Side-chain substitutions in a minibinder against an actinomycete CYTH domain-containing protein

The starting design is a 66-residue helical minibinder, and its target is a CYTH domain-containing protein from Actinomycetes. All structures and binding effects described here are computed, and none is measured.

Target sequence: MASELSSNDQEVEAKYRVGDLDQLIAALGGQGVVLSGPSVQDDQAYAPVGWSYGMSKIGVTFARLRTEQGQHLFTVKKPIDNEMACLEHESVISDRDAMHAALVTMGWAPTVRIRKERRSGSWNGVSVCVDVVDQLGAFVEVERVVRTAQSGERVQAELDGLVRSLGVDVERVSDTYDSLIRNLSAAEV

Starting binder sequence: MSRDLREYTVDELIDFVDELPPNNRAFFDGYLRYFGLSRDGEDAPDDDDLKDRLIDAFEIYIDFFN

The binder rests its second and third helices against a target helix running through E153 to S165. From the second helix, Y34 and F35 cover the end around target E153 and A157, Y31 meets A157 and E158, F27 lies over G161 and L162, and N23 reaches S165. From the third, I60 touches target E158, while F64 and F65 sit between L162 and the neighbouring strand residue W123. Binder D56 forms a salt bridge with target R154, and binder R53 and R33 lie near target R154 and R164, respectively. Each mutant is made from, and compared with, the best design so far.

(1) The first mutant is R53L+F64D+F65L. Binder R53 lies near target R154, F64 contacts W123, N124, V126 and L162, and F65 contacts W123, L162 and S165. Modelling suggests that the binder loses much of its affinity. No reliable bound arrangement emerges. A likely cause is the charged aspartate in a largely hydrophobic patch, although the two leucines may contribute.

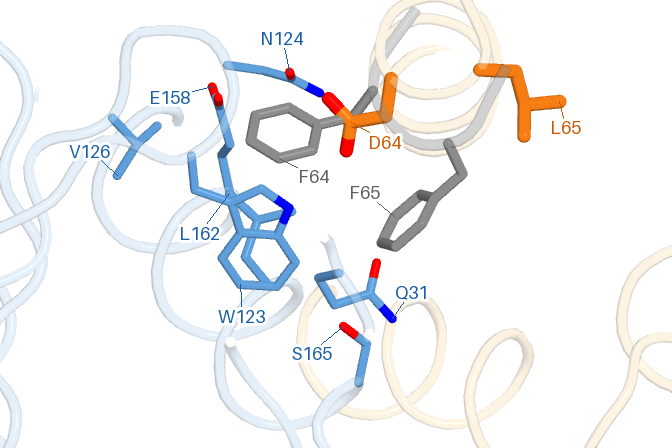
F64D and F65L overlaid on the earlier pose near target W123, V126 and L162, with old side chains in gray, new ones in orange and target residues in blue. The close-ups each come from a single predicted structure, whose polar contacts are dashed; only those that persist from model to model count as bonds in the text.

(2) F64L+F65Q replaces both binder rings that meet target W123 and L162. The predicted result is a large setback. The model cannot place this mutant with confidence, even though no charge is introduced. A smaller leucine and a polar glutamine probably cover the patch less well than two phenylalanines.

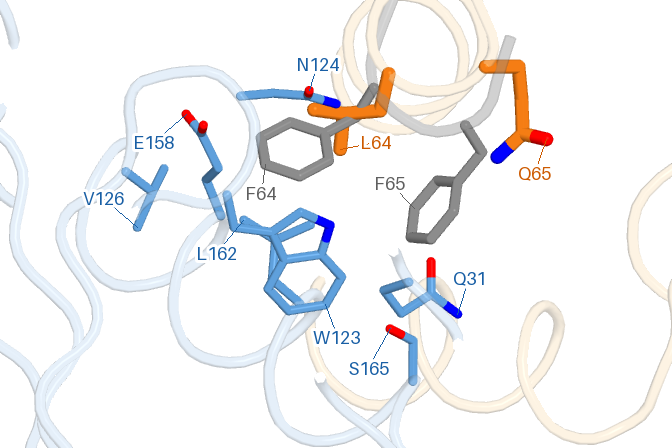
F64L and F65Q overlaid on the earlier pose, beside target W123, V126, L162 and S165.

(3) Consider next G30Y+Y31R. Binder G30 grazes target D160, G161 and R164, and Y31 rests on A157 and E158. The pair is predicted to hurt binding severely, and the complex becomes uncertain. A ring at position 30 may hold the helices apart, while arginine, despite the nearby acid, may cover A157 poorly.

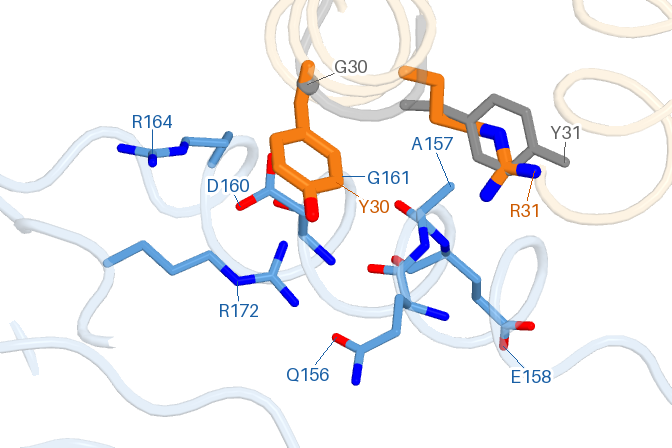
G30Y and Y31R overlaid on the earlier pose, facing target A157, E158, D160 and G161.

(4) Modelled here is R33A+I60V, where binder R33 is close to target R164 and I60 leans on E158. The change appears to enhance predicted binding. A33 makes no persistent contact, and V60 still meets E158. Relief of repulsion between the two arginines is a plausible explanation, but the valine's share cannot be separated. This mutant becomes the best design so far.

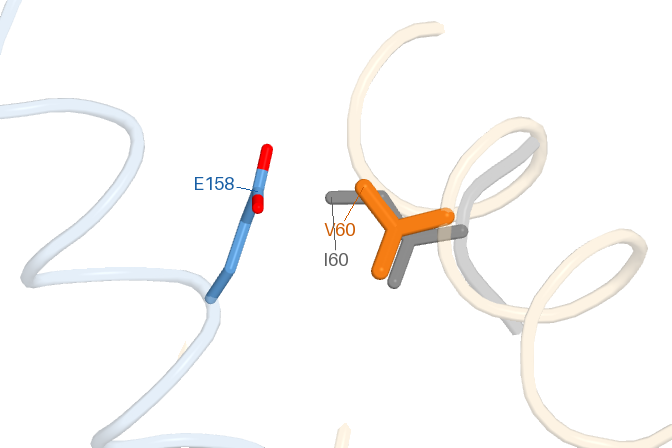
I60V beside target E158.

(5) In F27L+Y34S, binder F27 starts out over target G161 and L162, and Y34 against E153, Q156 and A157. Modelling suggests a steep fall in affinity, with no dependable placement of the binder. Both side chains shrink, so hydrophobic cover is probably lost at two points along the target helix.

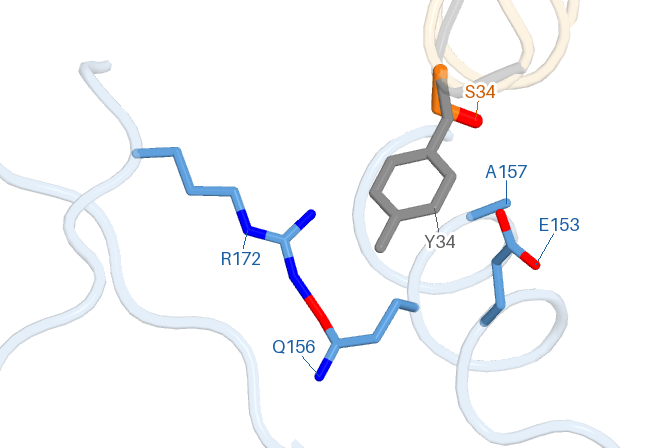
Y34S overlaid on the earlier pose, near target E153, Q156 and A157.

(6) S2D+Y34V+D49E+R53I alters two binder residues without stable target contacts, S2 and D49, along with Y34, on target E153, Q156 and A157, and R53, which now only brushes R154. In sum, the prediction is an improvement. V34 keeps Q156 and A157 and exchanges E153 for D160, while D2, E49 and I53 make no lasting contact. A hydrogen bond from the backbone of binder F64 to target N124 is lost. Position 34 evidently needs no ring, and removing a positive charge near R154 may help, though neither effect is isolated. All four substitutions are carried forward.

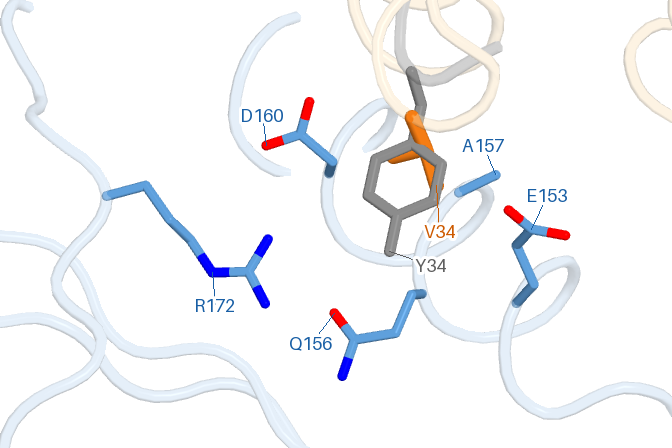
Y34V among target E153, Q156, A157 and D160.

(7) We turn to E42S+D52E+N66A, at three binder positions that have no regular contact with the target. The combination is predicted to help binding. The new residues also stay clear of the target, so the contacts do not explain the gain. This mutant is now the best design so far.

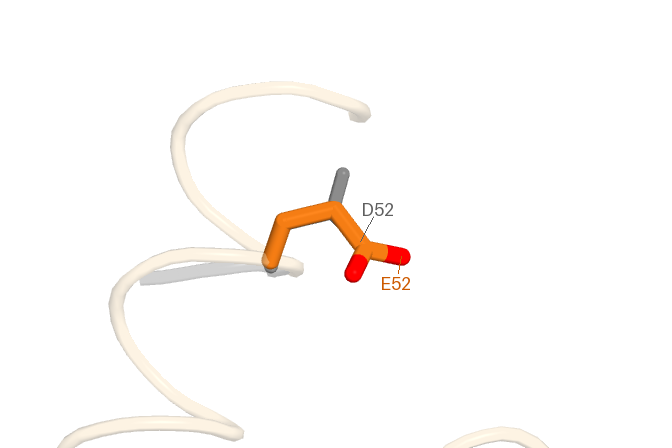
D52E, with no target residue close enough to be drawn.

(8) The next case is A26E+V34G. Binder A26 sits against target R164, and V34 against Q156, A157 and D160. In the model, binding is greatly impaired and the binder's position is unresolved. Glycine removes the valine's packing surface and tends to destabilize helices, which may outweigh any attraction between E26 and R164.

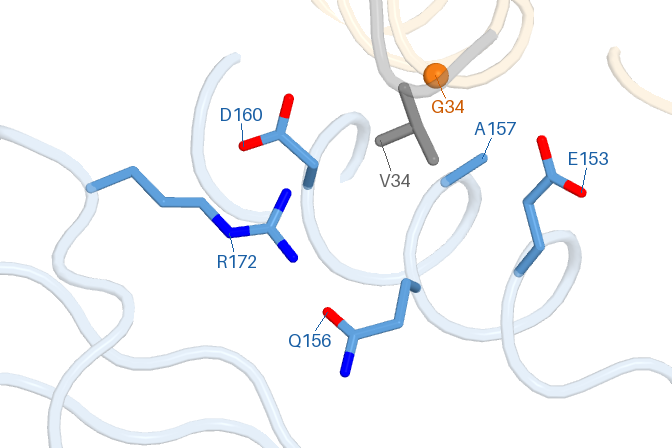
V34G near target Q156, A157 and D160.

(9) N23F+F27Y+G30A+F64D changes binder N23, lightly touching target S165 to G167; F27, on G161 and L162; G30, skimming A157, D160, G161 and R164; and F64, in the patch around W123. Modelling suggests that affinity drops sharply, and it yields no trustworthy complex. Burying aspartate at position 64 is again suspect, but three other substitutions cloud the attribution.

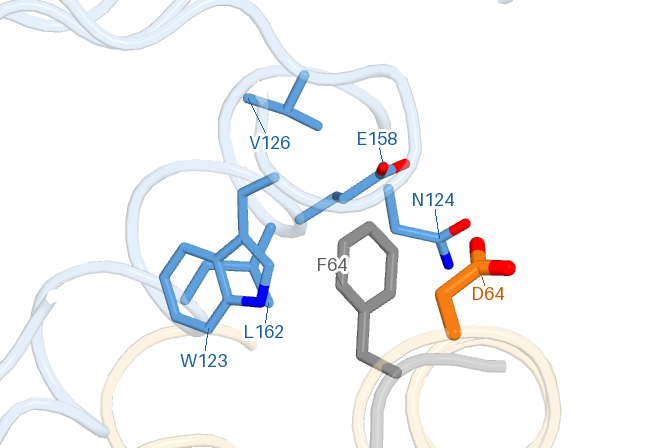
F64D overlaid on the earlier pose, near target W123, N124, V126 and L162.

(10) A26G+F27L+F65L involves binder A26, on target R164, and the rings of F27 and F65, which share target L162. The computed outcome is a major setback, without a well-defined binding mode. The leucines preserve hydrophobicity, so ring size and shape may matter around L162, although G26 could also weaken its helix.

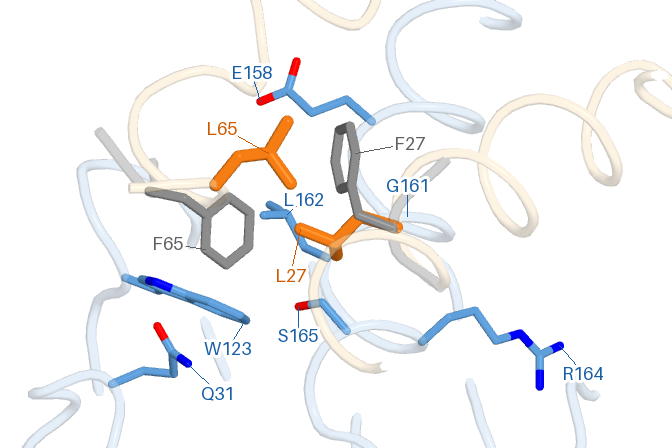
F27L and F65L overlaid on the earlier pose, around target W123, G161 and L162.

(11) Take now N23Q+F35E+V60T+F64S. Binder N23 skirts target S165, F35 contacts E153, R154 and A157, V60 meets E158, and F64 lies against W123, N124, V126 and L162. These substitutions are predicted to hurt binding badly, leaving the docking in doubt. Three nonpolar contacts become polar together, which probably makes the binding face more costly to withdraw from water.

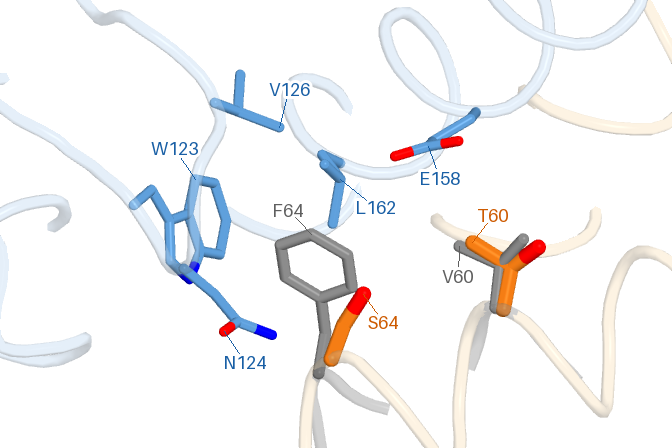
F64S and V60T overlaid on the earlier pose, near target W123, V126, E158 and L162.

(12) The mutant modelled here is D4P+F35Y. Binder D4 is a loop residue with no steady contact, and F35 lies on target E153, R154 and A157. Predicted binding is enhanced. Y35 retains E153 and A157, binder D56 now packs against R154, and P4 stays off the interface. A ring bearing a hydroxyl may suit this charged end of the helix, though the proline could contribute indirectly. Both substitutions enter the best design so far.

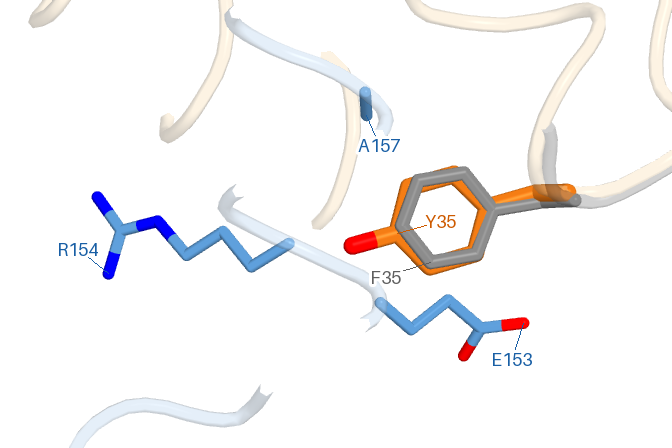
F35Y beside target E153, R154 and A157.

(13) A26P+F27Y+G30A+F64D affects binder A26, F27 and G30, which line the target helix around G161 and R164, and F64, beside W123 and L162. Modelling suggests a heavy loss of affinity and gives no convincing pose. Three substitutions recur from mutant 9 and may suffice, while proline probably disrupts the second helix as well.

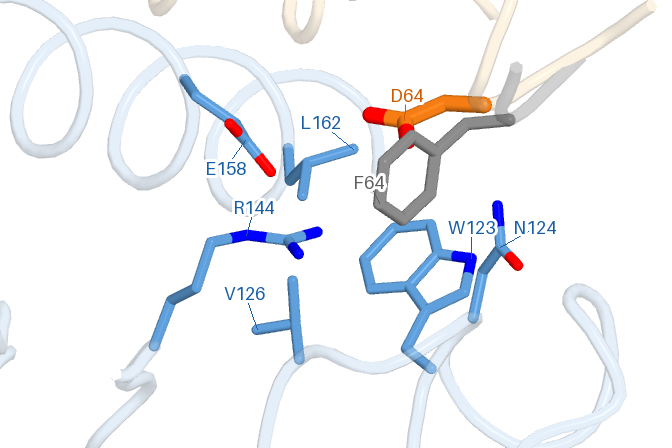
F64D overlaid on the earlier pose, facing target W123, V126, E158 and L162.

(14) In D56F+F65L, binder D56 is the salt-bridge partner of target R154, and F65 contacts W123, L162 and S165. The prediction amounts to a large setback, with the binder no longer reliably located. Phenylalanine cannot pair charges with R154, and leucine offers W123 less surface; either could be responsible.

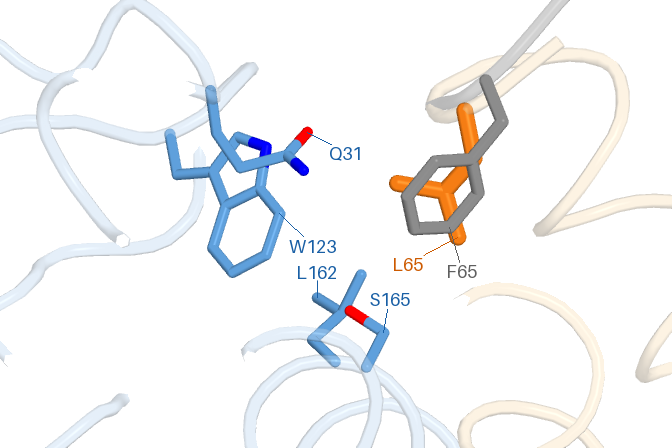
F65L overlaid on the earlier pose, near target W123, L162 and S165.

(15) Next comes G30H+F64L, with binder G30 close over target D160 and G161, and F64 against W123, N124, V126 and L162. It is expected to hurt binding greatly, and no clear interface is obtained. Histidine may crowd the helix crossing, and leucine may underfill the space left by the ring.

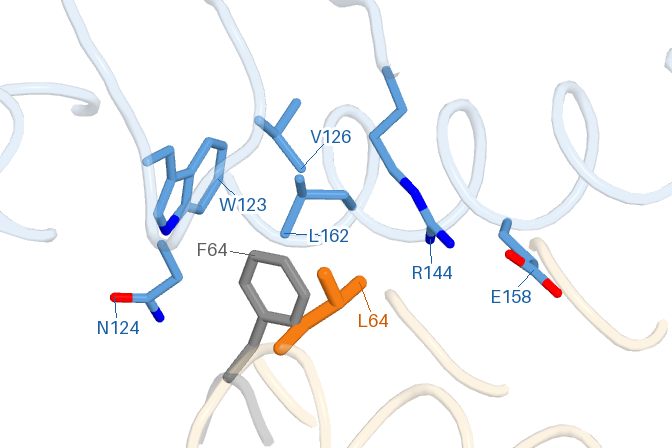
F64L among target W123, N124, V126 and L162.

(16) Under study in F27Y+D63E are binder F27, on target G161 and L162, and D63, which has a backbone hydrogen bond with N124. Binding appears strongly impaired in the model. Y27 keeps both contacts, E63 only grazes N124, and binder N23 gains a hydrogen bond to the backbone of target S165. The lost bond at N124 or a poorly accommodated hydroxyl may matter, but these modest contact changes do not clearly explain so large a decline.

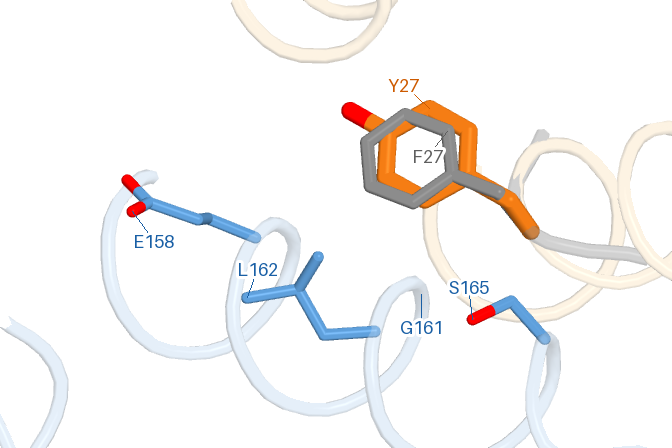
F27Y beside target G161, L162 and S165.

(17) A26S+Y31R changes binder A26, next to target R164, and Y31, over A157 and E158. Modelling suggests that much affinity is lost, and the bound geometry is indeterminate. Y31R recurs from mutant 3 with a milder partner, which strengthens the inference that opposite charge does not replace the ring's packing.

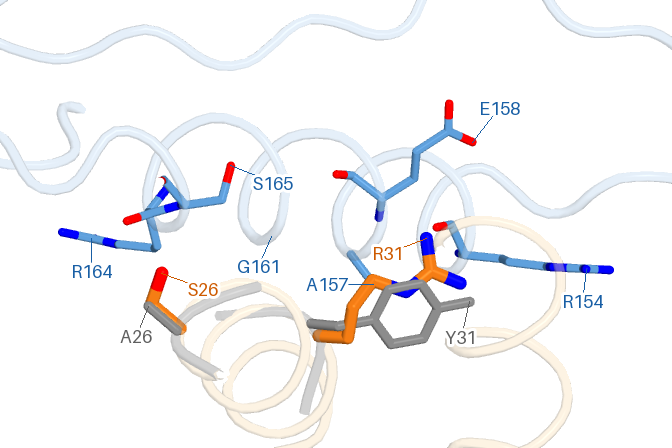
Y31R and A26S overlaid on the earlier pose, along target A157, E158, G161 and R164.

(18) A26V+Y31L+D56E+F64Y replaces binder A26 on target R164, Y31 on A157 and E158, D56 paired with R154, and F64 in the W123 patch. The predicted result is a severe setback, and no credible complex forms. Each residue broadly keeps its chemical character, suggesting that the fit depends on shape at one or more of these sites.

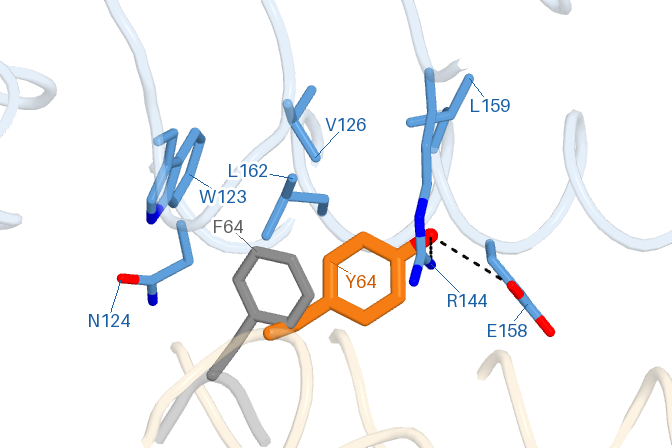
F64Y among target W123, N124, V126 and L162.

The best design overall is mutant 12, which accumulates the substitutions of mutants 4, 6, 7 and 12. It is predicted to bind far better than the starting design, with a confidently modelled interface.

Final binder sequence: MDRPLREYTVDELIDFVDELPPNNRAFFDGYLAVYGLSRDGSDAPDDDELKEILIDAFEVYIDFFA

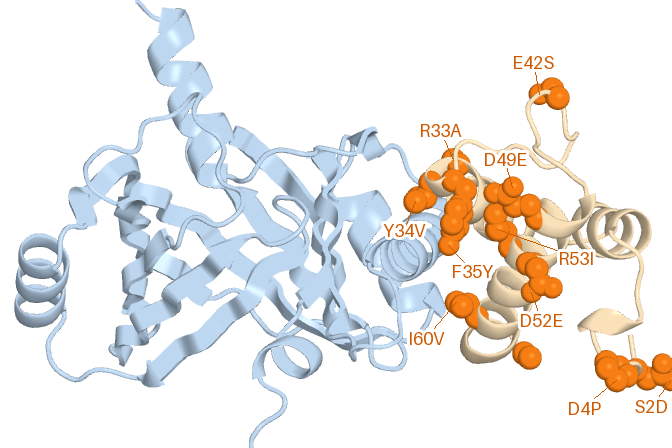
The final complex, with the target in pale blue, the binder in pale orange and side chains that differ from the start as orange spheres.

For this target, the predictions favor an aromatic core: phenylalanines at binder positions 27, 64 and 65 around target L162, the latter two also meeting W123, and tyrosine at 31 over A157 and E158. They favor small residues, A26 and G30, where the helices approach closely, compact valines at 34 and 60, and tyrosine at 35. At the margins, binder D56 and E59 form salt bridges with target R154, D63 has a backbone hydrogen bond with N124, and N23 rests on S165. The predictions argue against arginines facing target R154 or R164, smaller or more polar replacements for the core rings, bulk at position 30, and glycine or proline substitutions in the second helix. Because every mutant combines substitutions, these preferences are inferred from the pattern as a whole.